Q: A loop glutamate sits at the edge of this site on an archaeal 16S rRNA aminocarboxypropyltransferase, and an 85-residue minibinder lies against it. What are we starting from?

The target sequence: MKLFVYNALECDPEKCTAIRLEKNDKVEAFYQIRKIPREVILLDPLTEKAFSPADEEIVEQHGLLAVDCSWKNIDSIGEIRTGRESRSLPYLVAANPTHYGRPTILSTVESLAAALCILGHREKAESLLEGFKWGHTFFELNEEPLEAYSKAEDSAEIVRIQEEFLPGEMT

The starting binder: NLEKIFEKFERLMRKASRESRNEEFKKEAEEIRREFAKARREGNLEGIRDAMRKFYVILGKYGGSDEFMINAQILRRKLEVEAEQ

Co-folded model of the target and the binder:
């Protein structure tokens, strides 16, 4: 299984989880869109279709791509989205120090680790996060939802399951 | 039911716009609400998806509350599930 990151270089290098993953040989990083493999599953927060265990065969054969860029520039990477299968992660809570406790802003490493957990690759997800002092906390915060998501059959079931973990004031 | 999803998303857009103190957000939100309404009248599902996506983007861009971000994405996912059936 291949793990890829497109890095738009918009984050502080000392805090950028994508740069640290590259330095530790955990991912292959791209800085030019044209070099990204075409058949990957793209983790894209703008897509409606939820990532699920049904994506395992494609991810195993072709790899998983995360994108490290800001909300301000997320539309500018439309070329990356075009022609690729895209998925967004279900409800999860960030453990990274910048966004601790926030449900909508996962770091790049957290996004990749979550996807691996959903596919049943918990040990590989742990390997990604071991280089981060707060990495263990990600699993503590998200243990129940990640386990539940890993048992889903497809994207539609992920959507139903995530509602069990939403704060009680939400639809 | 698709119409319930659209009604909830319209209410979400109105609430987010009303609660915002950012005039640029309010201006962009009003344009998107008009696009959404037009697409609904025309039965243009792709136009509806596009307007919902644009609204989700400006929520992220202008630092919308977690509540609005979560609810917007939930409704977008429900639309996708319903449309595939």

A: All structures and binding effects here are computed, not measured. The glutamate is the target's E48. The binder's fourth helix runs from the target's R102 and P103, past the P45 to E48 loop, to A156 and V159 on a target helix. The binder's third helix rests on the target's L46 and W71.

Q: The first step is E80->L, near the end of the binder's fourth helix. What happens?

A: The modelled interaction gets stronger, and this becomes the running best. The old glutamate sits close to the target's E48, negative against negative. Leucine packs on the target's E48 and K49, and the binder's R49 gains a salt bridge to E48. Relief of the repulsion is a likely reason.

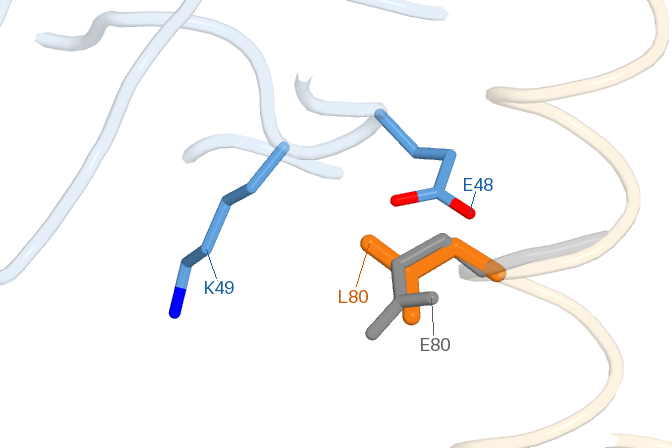
E80->L beside the target's E48 and K49, with the old side chain gray, the new one orange and target residues blue. Throughout, dashed lines are the polar contacts of just the one model drawn; the discussion ignores those that don't recur across predictions.

Q: And its neighbour, V81->I?

A: The modelled interaction stays about level, so valine remains. Both side chains pack on the target's A156 and V159, and the extra carbon finds no new partner.

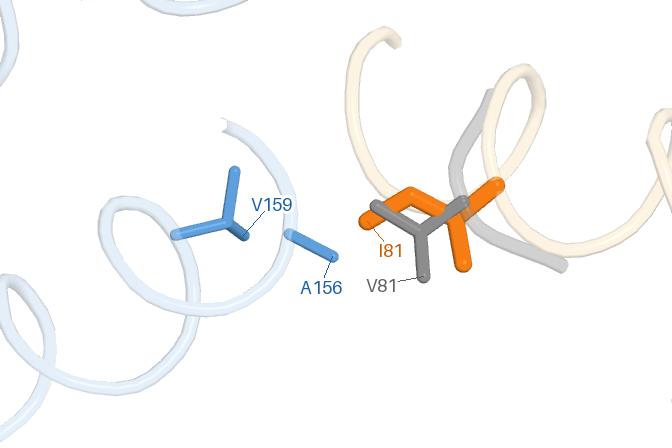
V81->I with the target's A156 and V159.

Q: What about R76->L, a turn earlier on that helix?

A: The modelled interaction gets much weaker, and the change is dropped. Arginine packs on the target's E48 and hydrogen-bonds to the backbone of its L46. Leucine keeps the packing but cannot donate that bond. The binder's Q73 also loses its bond to the target's P45 backbone, suggesting that arginine steadies the contacts along this loop.

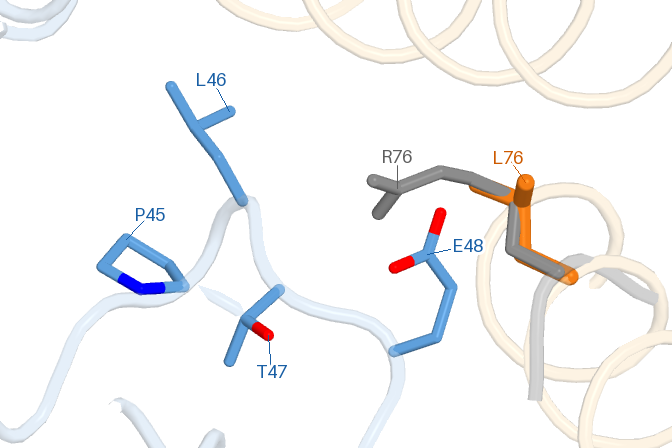
R76->L against the target's loop from P45 to E48.

Q: How do E67->G and V81->L fare together?

A: They leave the modelled interaction about the same, and neither is kept. Glutamate at 67, early in the fourth helix, packs on the target's M170, whereas glycine only grazes M170 and T171. Leucine at 81 covers the target's A156 and V159 as valine does.

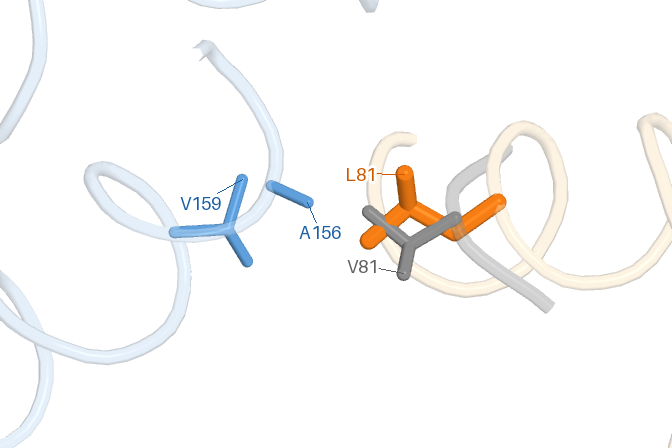
V81->L with the target's A156 and V159.

Q: What does R76->E do?

A: It makes the modelled interaction far weaker, so arginine stays. The variant has no reliable placement on the target. Glutamate cannot replace the hydrogen bond to the target's L46 backbone, and its charge would probably be repelled by the target's E48.

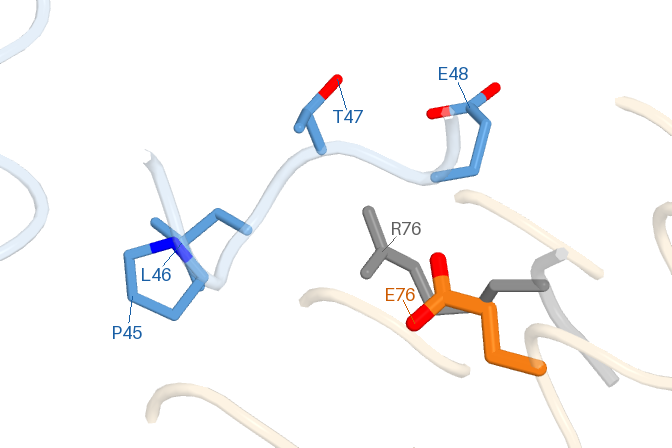
R76->E by the target's P45, L46, T47 and E48.

Q: And R76->Y with K78->E?

A: The modelled interaction weakens sharply, and the pair is discarded. The prediction cannot settle on a bound arrangement. The changes remove both the arginine at the target's L46 and E48 and the lysine that forms a salt bridge with the target's E163. This step cannot separate their effects.

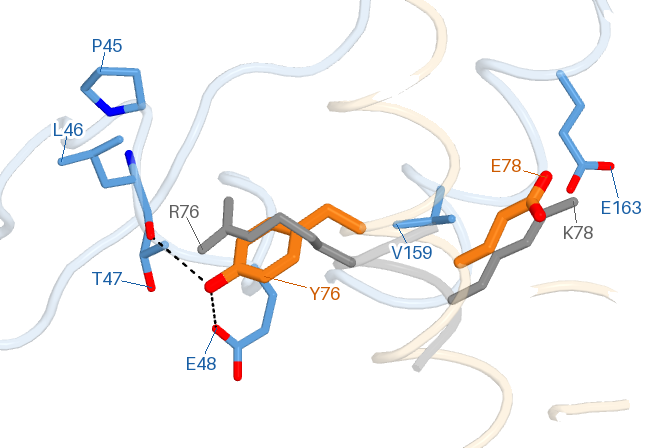
R76->Y and K78->E with the target's P45 to E48 loop, V159 and E163.

Q: What comes of Y56->W in the third helix with D66->E in the fourth?

A: A much weaker modelled interaction, and the running best stands. Tryptophan keeps tyrosine's packing on the target's L46 and W71 and adds a hydrogen bond to its P45 backbone. Aspartate at 66 packs on the target's R102 and P103, forms a salt bridge with R102 and hydrogen-bonds to T104. The longer glutamate retains only the P103 packing. Those losses are a plausible cause, though the bulkier tryptophan may share the blame.

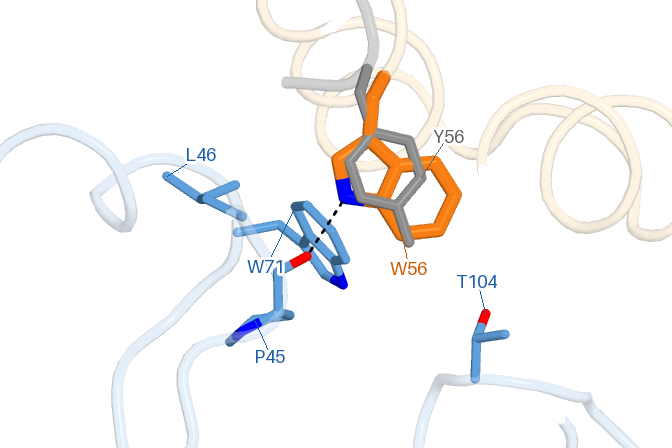
Y56->W among the target's P45, L46, W71 and T104.

Q: How about G60->F with R77->V?

A: The modelled interaction is far weaker, and both are rejected. No trustworthy complex emerges. Glycine at 60, in the third helix, just brushes the target's W71, where a ring might not fit. Arginine at 77 packs on the target's E48, A50 and V159 and hydrogen-bonds to S88, Q162 and the backbone of S88 and L89. A valine side chain can make no such bonds. Either change could be responsible.

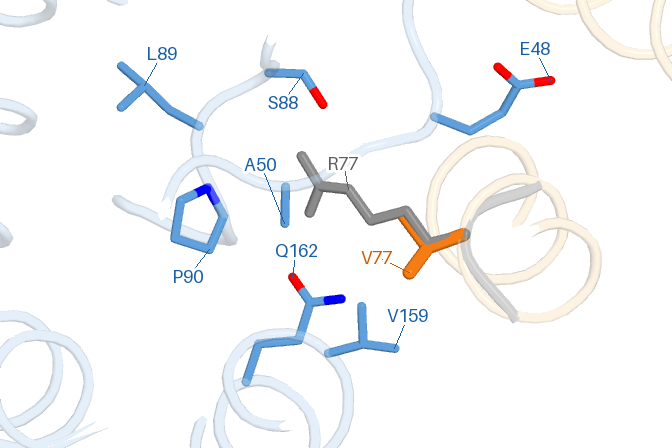
R77->V, with the variant laid onto the earlier design's pose, near the target's E48, S88, L89, V159 and Q162.

Q: What follows from R53->I, in the third helix?

A: The modelled interaction gets weaker, so arginine is retained. Its salt bridge with the target's D75 gives way to isoleucine packing on the target's L46. The binder's K61 takes over the bridge to D75, so the contacts do not fully explain the decline.

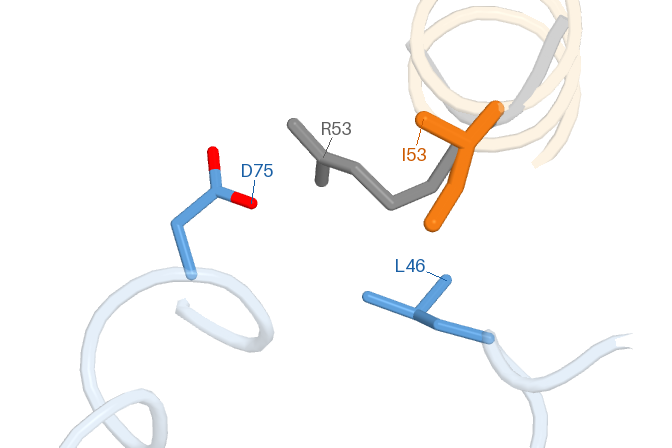
R53->I with the target's L46 and D75.

Q: And K61->S with V81->D?

A: Together they weaken the modelled interaction and are set aside. Lysine at 61 only skims the target's W71 and K72, while serine packs on K72. Aspartate at 81 loses valine's hold on the target's A156 and V159, and the binder's K78 loses its bridge to the target's E163. A charge facing that nonpolar patch is the likelier culprit, but it is not tested alone.

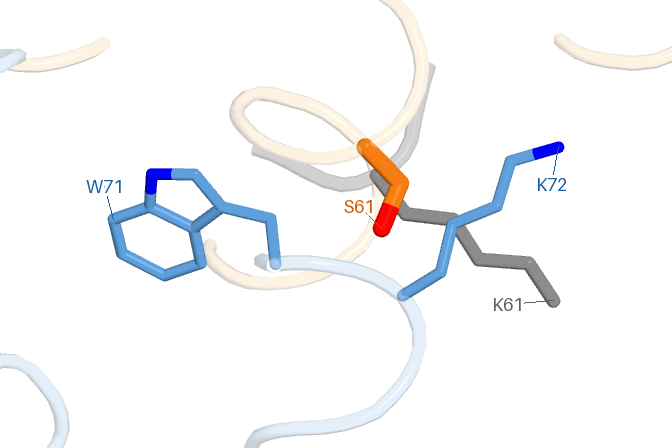
K61->S beside the target's W71 and K72.

Q: What about I70->L and I74->V, a turn apart on the binder's fourth helix?

A: The modelled interaction gets stronger, and both join the running best. Isoleucine at 70 packs on the target's Y91, P103 and M170, whereas leucine packs on Y91, L166 and P167. Valine at 74 keeps the contact with the target's L166. The pair may fit this nonpolar surface better, though neither can take the credit alone. The gain comes despite the loss of several contacts, including the bridge from the binder's R53 to the target's D75.

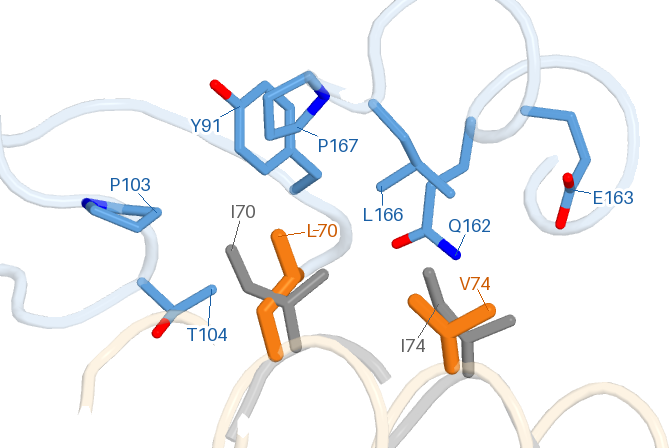
I70->L and I74->V among the target's Y91, P103, L166 and P167.

Q: How do R53->S and K61->R compare with that design?

A: The modelled interaction is essentially unchanged, and neither carries forward. Position 53 now hardly reaches the target, whether as arginine or serine. At 61, arginine makes the same salt bridge to the target's D75 as lysine, so either positive side chain seems to serve.

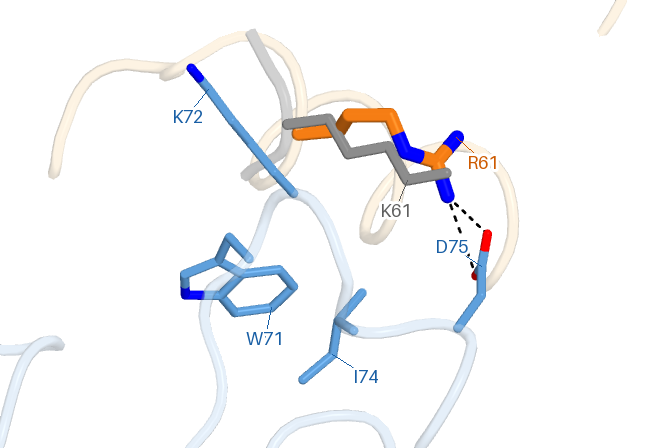
K61->R with the target's W71, K72, I74 and D75.

Q: What does R76->S give?

A: A weaker modelled interaction, so arginine stays. Serine makes only glancing contact with the target's E48 and loses the bond to its L46 backbone. The binder's Q73 also loses its bonds to the target's S88 and T47 backbone. Of the side chains tried at 76, arginine alone appears to offer the right reach and hydrogen bonding for this loop.

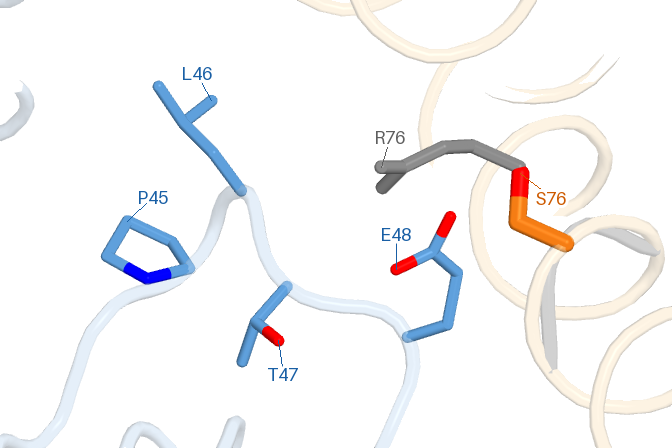
R76->S against the target's loop from P45 to E48.

Q: And next door, R77->Q?

A: The modelled interaction strengthens, making this the running best. Like arginine, glutamine packs on the target's E48 and V159 and hydrogen-bonds to S88 and Q162, although it gives up the bond to the L89 backbone. No new contact explains the gain. Perhaps a smaller, neutral side chain is easier to bury here, provided it can still make those bonds.

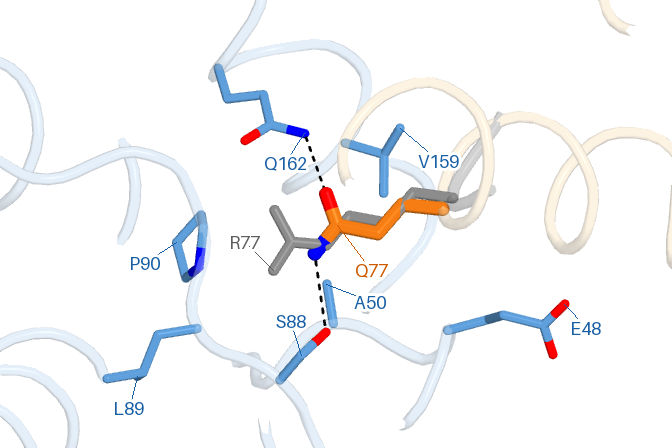
R77->Q among the target's E48, S88, L89, V159 and Q162.

Q: What happens with K78->E alone?

A: The modelled interaction holds roughly steady, and lysine stays. A salt bridge with the target's E163 becomes a pair of neighbouring negative charges, at no clear cost. That suggests the bridge matters little, and that tyrosine at 76 was the main trouble in the earlier pair, although the surrounding design differs.

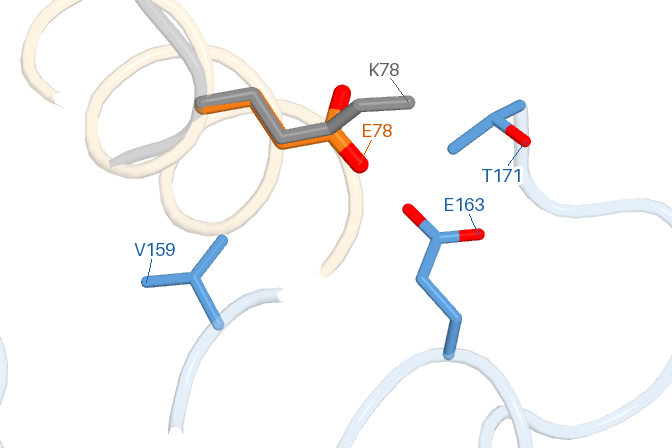
K78->E with the target's V159, E163 and T171.

Q: How about M69->L, early in the fourth helix?

A: It makes little difference to the modelled interaction and is not adopted. Methionine packs on the target's W71, while leucine makes no consistent contact. This bit of packing seems dispensable.

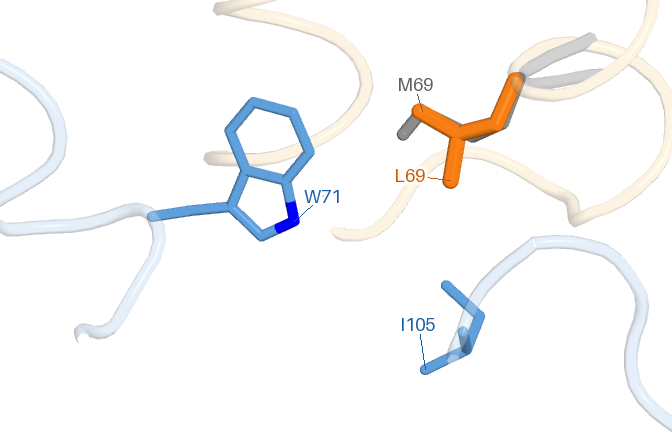
M69->L near the target's W71 and I105.

Q: And Y56->N with L70->F?

A: The modelled interaction gets weaker, and the running best is unchanged. Asparagine keeps tyrosine's contact with the target's L46 but not with W71. Phenylalanine still packs on the target's Y91, P103 and L166, trading P167 for T104 and M170. Meanwhile the binder's K61 loses its bridge to the target's D75, and the binder's Q73 loses its bonds to the target's T47 and S88. Either the lost ring or the added bulk could be disturbing the fit.

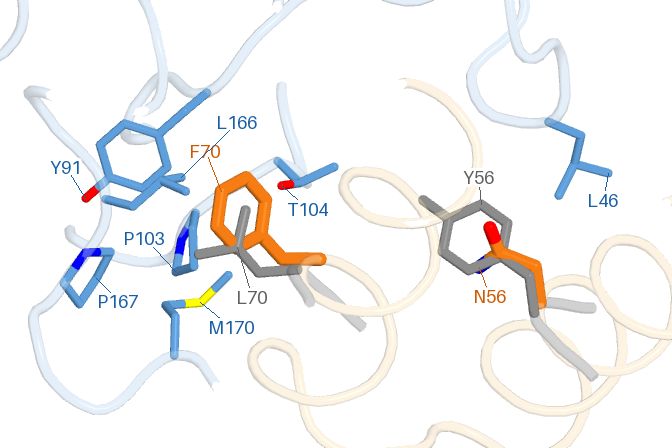
Y56->N and L70->F with the target's L46, Y91, P103, L166 and P167.

Q: Which design comes out best overall?

A: The one carrying E80->L, I70->L, I74->V and R77->Q. Its modelled interaction is far stronger than that of the starting binder, and its interface is predicted with confidence.

The final sequence: NLEKIFEKFERLMRKASRESRNEEFKKEAEEIRREFAKARREGNLEGIRDAMRKFYVILGKYGGSDEFMLNAQVLRQKLLVEAEQ

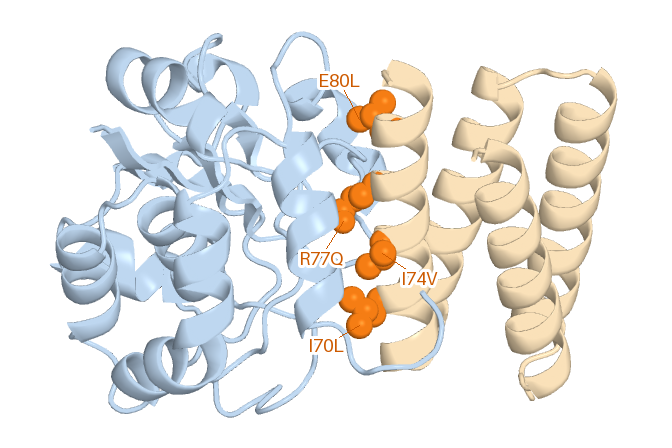
The whole final complex, with the target pale blue, the binder pale orange and the side chains that differ from the start as orange spheres.

Q: So what does this target want from a binder?

A: The predictions favor a helix that hydrogen-bonds to the target's P45 to E48 loop and to S88, with nonpolar packing on either side. On the binder, that means arginine at 76 for the target's L46 backbone, glutamine at 77 for the target's S88 and Q162, and Q73, never varied, bonding to both the loop and S88. Leucine at 80 suits the target's E48 and K49, and valine, isoleucine or leucine at 81 covers its A156 and V159. Leucine at 70 with valine at 74 suits the surface around the target's Y91 and L166.

On evidence from paired changes only, the predictions also favor keeping the binder's Y56 against the target's L46 and W71, and the binder's D66 by the target's R102. Binder positions 69 and 78 look more forgiving. They argue against replacing the binder's R76, putting negative charge beside the target's E48 and, less certainly, a charge at binder position 81, a bulky ring at 60 or a side chain at 77 that cannot hydrogen-bond.